The binder covers a mostly helical surface of a bacterial GxxExxY protein: the face of its N-terminal helical stretch, an arginine from a neighboring helix, and a tryptophan and an arginine on a nearby strand. The binder is a nanobody (VHH). All binding changes described here, like the structures behind them, are predictions of a computational model rather than observations.

Target sequence: MSTGSLIHSEISKAIIGSAMTVLNTLKPGLSEKAYENALVIELRKRGHQVNQQKRHDVFYDGILIDTLIPDMIVDELVIADPKVKDDFTPTDQAQVIGYLAISGLKLALLLNFKHADLQWKRVVR

Starting nanobody: QVQLVESGGGLVQAGGSLRLSCAASRSVDSIYFMGWYRQAPGKQRELVADIKNDGETEYADSVKGRFTIARDNAKNTAYLQMNSLKPEDTAVYYCNALLGGPSAELLWGQGTQVTVSS

A model of the two together, with the target as the first chain:
């Protein structure tokens, strides 16, 4: 659904701006977890609710078969998924689509901290 | 302090056109996004159109084919050409921009009223 790329646009711009600030402050070269933690701090400082590492159980016929743990959920609406890698891949998109399906959310942001300038991609279910 | 200055709103008959402008009050190094949101009475604010620094655009389904967003990076200005206006386009229109720099900052304009009469 192409209209979903406009969904939650205010929150997504706030997340991207916070991630840019994190990258500009810390520079490339740290672990993915370091950027994740810094982004949570920055988002909370800007007044956002952030649920980091929230567990989402997956059931089939009432039986627990898996648990998915997105890095963070911002304002209960948008998944933010920090990465440190050369480029985004179809596997990265498939992973966050899975998170969206289980969480019931409609928008995820892939955020790449590998390079001097932030790369980001909106993924809509 | 950098401000976004909006212009071009007003009253127009259905089927008419308006062009909104949004300019930074002074020069800035870069703007990653410029966009337009609108809020009608009793409704949530919604994105209308957005344009990235590379020229990539996005539109709400309700305005596709009728509205065109453009930007002049040299002037740090965005334009929203609104054609075939309908009464349901009546709203306060807000410009918004994500500035680059050491601390990326999301700015909002003060809003401009667009009223479309039948």

Numbering is sequential along each chain and follows no antibody scheme. Each step is compared with the parent sequence, the best design up to that point. The first parent is the starting nanobody, which the model cannot place on the target with confidence.

## Step 1: A104G

Replacing A104 in the binder's CDR3 with glycine is computed to be favorable. The nanobody now takes a defined position, with the G104 backbone hydrogen-bonded to target R46. Glycine has no side chain and reaches backbone angles that are costly for alanine, so it may let the loop settle against the target. A104G enters the parent sequence.

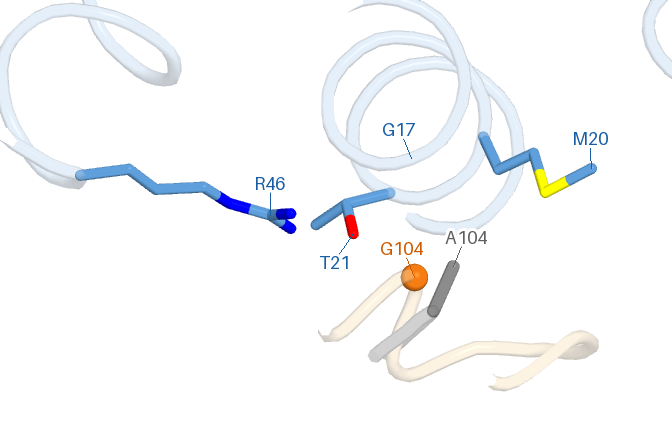
A104G beside target G17, M20, T21 and R46, with the old side chain in gray, the new residue in orange and target residues in blue. These views use one predicted model apiece and draw its polar contacts as dashes; the discussion ignores those that don't recur across predictions.

## Step 2: L98M

L98M, also in CDR3, is computed to be unfavorable. L98 rests against target I16 and G17, whereas the methionine variant has no reliable placement. Both side chains are hydrophobic, so shape may matter: branched leucine plausibly fits this shallow patch better than a longer, more flexible chain. L98 stays.

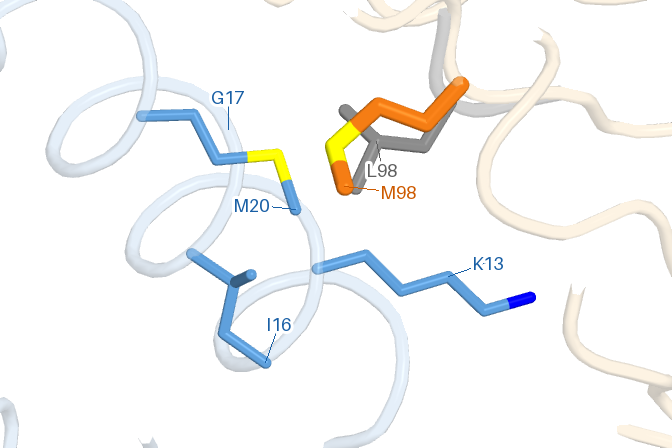
L98M with target K13, I16, G17 and M20.

## Step 3: Y59V

In CDR2, Y59V is computed to be neutral. Tyrosine only grazes target L6, and valine does the same, suggesting that the aromatic ring adds little to the interface. The parent sequence keeps Y59.

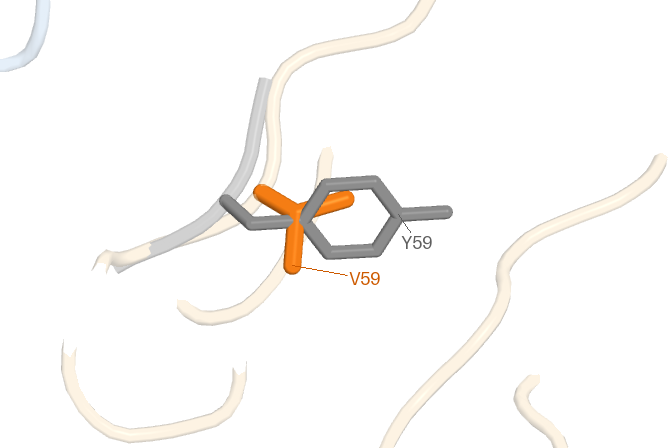
Y59V, with no target residue near enough to be drawn.

## Step 4: G104S

Serine in place of binder G104 is computed to be unfavorable. The parent's backbone hydrogen bond to target R46 gives way to an uncertain binding arrangement. Serine thus resembles the starting alanine, and even a small side chain appears to disturb this part of CDR3. G104 is retained.

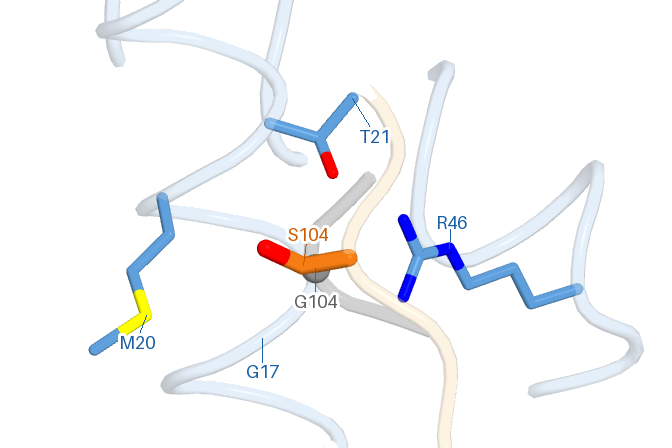
G104S near target G17, M20, T21 and R46.

## Step 5: G104D

G104D is computed to be strongly unfavorable. Aspartate could in principle pair with target R46, which the glycine backbone contacts, but the model finds no convincing complex. Any charge attraction is probably outweighed by added bulk or lost backbone freedom. The replacement is dropped.

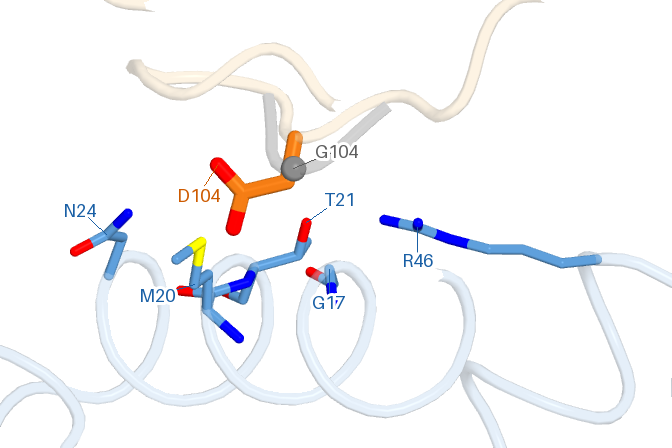
G104D laid onto the parent's pose, with target G17, M20, T21, N24 and R46.

## Step 6: F33D, E58A and P102A

Together, F33D in CDR1, E58A in CDR2 and P102A in CDR3 are computed to be strongly favorable. Where F33 lies against target K13 and W120, D33 keeps the K13 contact and forms a salt bridge with target R122, a sensible match for a basic patch. A58 contacts target L6 as glutamate does, but without putting a charge beside the leucine. P102 only brushes target T21 and N24, while A102 hydrogen-bonds to N24 through its backbone.

The nanobody also shifts. Binder L98 gains contact with target K13, and binder K52 comes near the like-charged target R122. Binder Y32 leaves target M20, and the backbone hydrogen bonds from binder S103 and G104 to target T21 and R46 disappear. No single replacement can take the credit, and all three join the parent sequence.

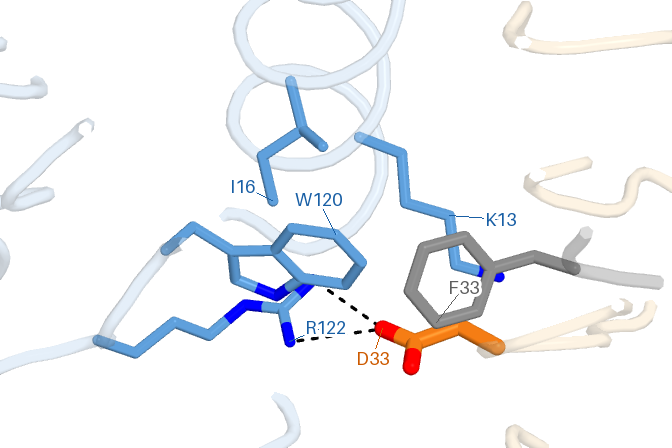
F33D among target K13, I16, W120 and R122.

## Step 7: N96I

At the base of CDR3, N96I is computed to be strongly unfavorable. N96 hydrogen-bonds to target K13; with isoleucine, the nanobody cannot be positioned reliably. A likely reason is that a hydrocarbon side chain offers nothing to the lysine's charged tip. N96 remains.

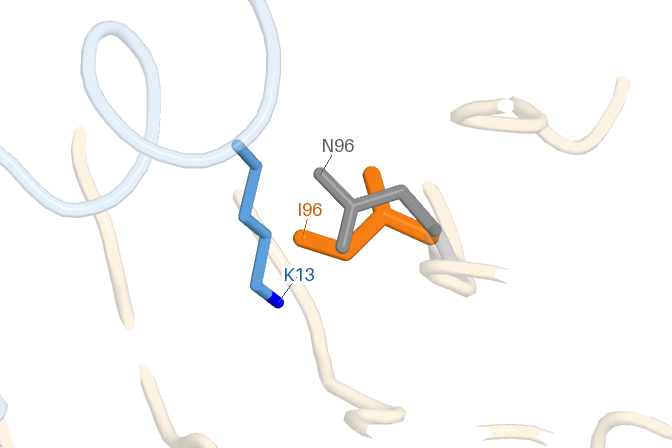
N96I laid onto the parent's pose beside target K13.

## Step 8: G101Y

Putting tyrosine at CDR3 position 101, G101Y, is computed to be strongly unfavorable. The glycine's backbone hydrogen bond to target N24 is traded for packing against target D117. Elsewhere, binder D33 loses its salt bridge to target R122, and binder L98 loses contact with target K13. Accommodating the ring seems to disturb the center of the interface, and G101 is kept.

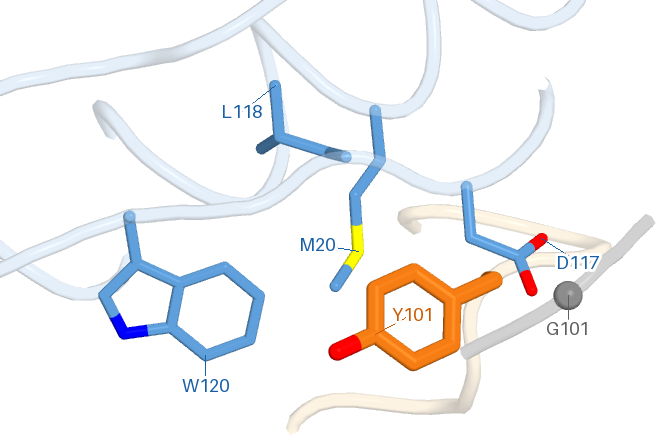
G101Y with target M20, D117, L118 and W120.

## Step 9: A58G

The CDR2 replacement A58G is computed to be strongly unfavorable. Alanine sits against target L6, while glycine merely skims target T3, G4 and L6. The methyl group may provide useful hydrophobic contact, and glycine may also loosen the local backbone. The parent sequence is unchanged.

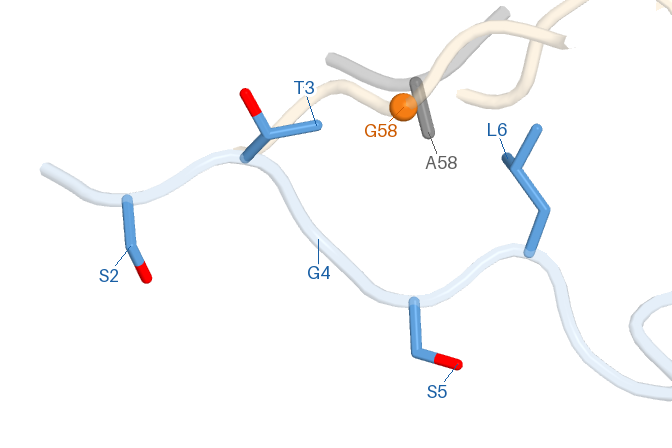
A58G alongside target S2, T3, G4, S5 and L6.

## Step 10: Y32I, A58F and N96W

The combination of Y32I, A58F and N96W, one in each CDR, is computed to be strongly unfavorable. In the parent these positions meet target W120, L6 and K13, respectively; the variant has no dependable pose. Losing the N96 hydrogen bond would echo step 7, but the effects cannot be separated. None is carried forward.

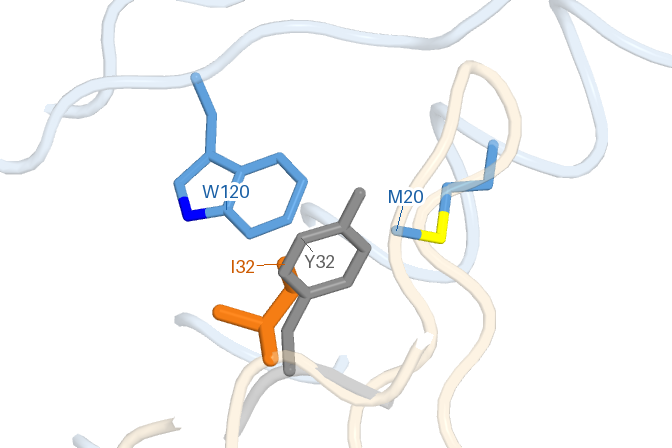
Y32I laid onto the parent's pose, with target M20 and W120.

## Step 11: E56Y, L99Y and E105W

E56Y in CDR2, with L99Y and E105W in CDR3, is computed to be strongly unfavorable. E56 and L99 make only glancing contact with target S5 and M20, while E105 hydrogen-bonds to target T21 and forms a salt bridge with target R46. With the aromatic residues in place, the binding geometry becomes uncertain. Their bulk is one possible cause, and the set is discarded.

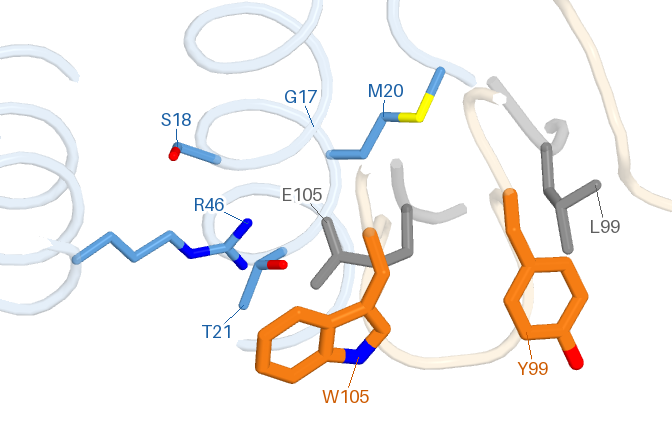
E105W and L99Y near target G17, S18, M20, T21 and R46.

## Step 12: D50E, K52E and G104V

Made together, D50E and K52E in CDR2 and G104V in CDR3 are computed to be strongly unfavorable. E50 keeps the salt bridge of D50 to target K13, adds one to R122 and hydrogen-bonds to S9. E52 turns the like-charge encounter with target R122 into a salt bridge. V104, replacing a glycine now only lightly in contact, presses against target G17 and M20 and makes backbone hydrogen bonds to T21 and R46. Binder D33 and L98 also gain contacts, while binder Y32 moves from target W120 to M20.

These mostly attractive contacts do not explain the result, a reminder that a richer-looking interface need not be predicted to bind better. The parent sequence stands.

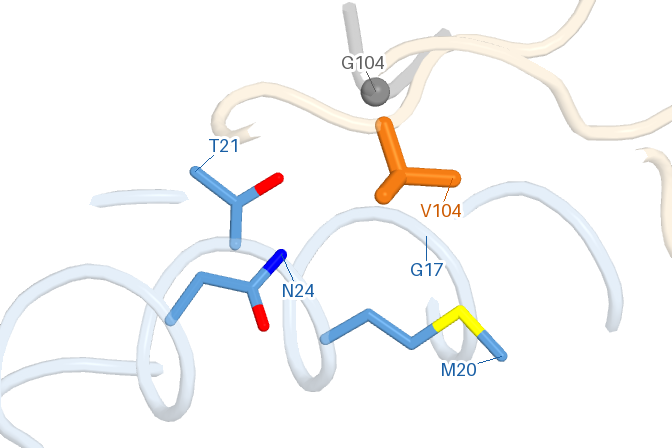
G104V with target G17, M20, T21 and N24, the parent laid onto the variant's pose.

## Step 13: Y32F

Y32F in CDR1 is computed to be strongly unfavorable. Tyrosine leans on target W120, and removing just its hydroxyl leaves the model unsure where the nanobody sits. The hydroxyl appears to matter, although the packing contact does not show why. Y32 stays.

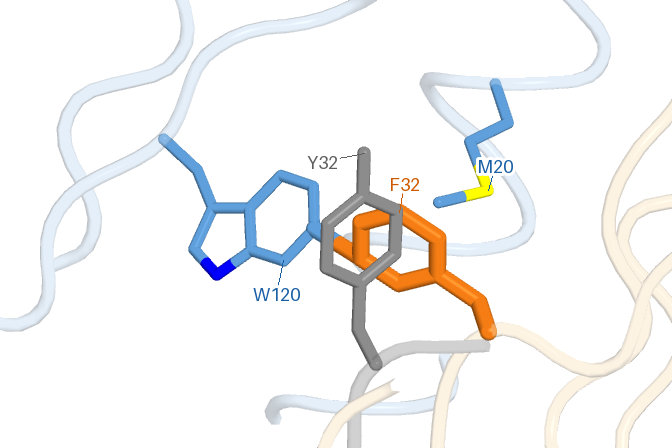
Y32F beside target M20 and W120.

## Step 14: A58L, G104A and L106M

A variant carrying A58L in CDR2 and G104A and L106M in CDR3 is computed to be strongly unfavorable. In the parent, A58 meets target L6, G104 lightly touches target M20, T21 and N24, and L106 lies over target K13 and A14. No trustworthy complex emerges for the variant. G104A reverses step 1 and is a plausible contributor, though it is not isolated here. All three are set aside.

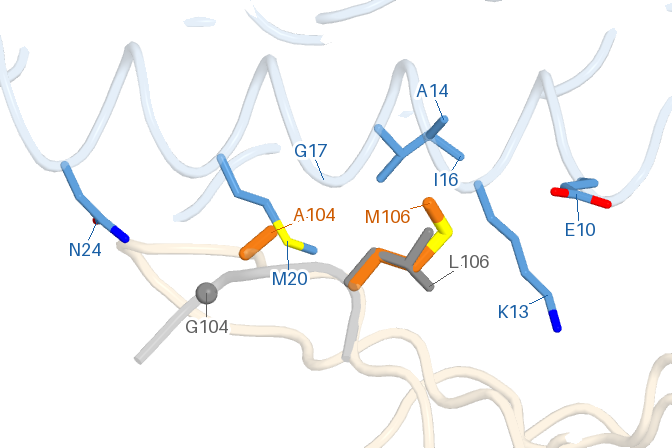
G104A and L106M laid onto the parent's pose, with target E10, K13, A14, I16, G17, M20 and N24.

## Step 15: D33F, K52F and A102P

Combining K52F with the reversions D33F and A102P is computed to be neutral. F33 gives up the salt bridge to target R122 and contacts target K13 and I16. F52 removes the positive charge near R122 and spreads across target S9, S12, K13, I16, W120 and R122. P102 preserves the backbone hydrogen bond to target N24 and reaches A116.

The nanobody moves, bringing its Y32 to target I16, M20 and D117, while its framework Y37 and R45 lose their hold on target S9 and E10. New packing seems to offset the lost polar interactions. The parent sequence is retained.

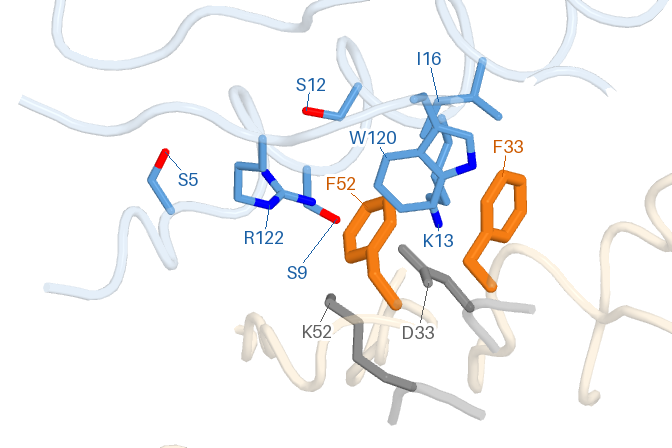
K52F and D33F with target S5, S9, S12, K13, I16, W120 and R122.

## Step 16: E105A

In CDR3, E105A is computed to be neutral. The hydrogen bond to target T21 and the salt bridge to target R46 vanish, leaving faint contact with target G17 and M20. Those polar interactions may only just repay the cost of taking glutamate out of water. E105 is kept.

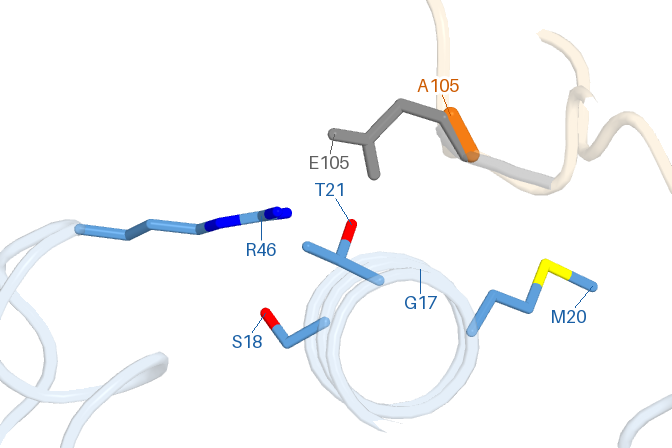
E105A near target G17, S18, M20, T21 and R46.

## The resulting design

The best design is that of step 6, carrying F33D, E58A, P102A and A104G. Relative to the start it is computed to be strongly favorable, and its interface is predicted with moderate confidence.

Final nanobody: QVQLVESGGGLVQAGGSLRLSCAASRSVDSIYDMGWYRQAPGKQRELVADIKNDGETAYADSVKGRFTIARDNAKNTAYLQMNSLKPEDTAVYYCNALLGGASGELLWGQGTQVTVSS

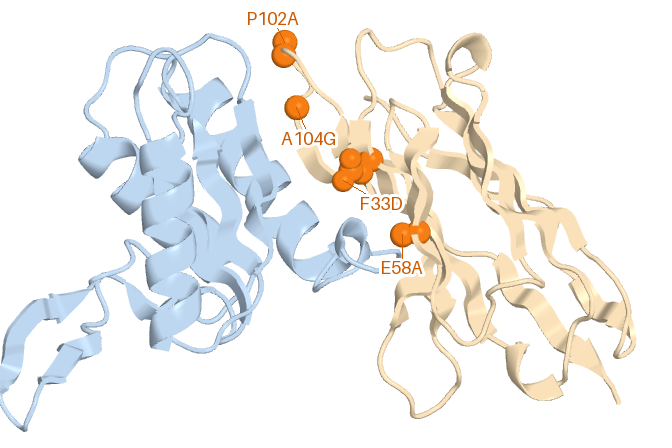
The final complex, with the target in pale blue, the binder in pale orange and side chains that differ from the start as orange spheres.

## What this target wants from a binder

The predictions favor a binder that surrounds target K13 with acidic or polar partners, here D50 and N96, and with hydrophobic packing from L98 and L106. At target R122 they accept a salt bridge from binder D33 or, about equally, a shifted arrangement with F33, F52 and P102. They prefer binder Y32, hydroxyl included, against target W120, and alanine over glycine at binder position 58 against target L6. Framework Y37, R45, L47 and W108 cover target L6, S9 and E10, although no replacement tests them.

Along the tip of CDR3, the predictions favor small residues: G101 and A102 offer their backbones to target N24, and glycine is preferred at 104. The binder's Y59 ring and E105 salt bridge appear dispensable. The changes to avoid, by these predictions, are a side chain at binder position 104, a bulky ring at 101, a hydrophobic residue at 96, and even the seemingly conservative L98M and Y32F.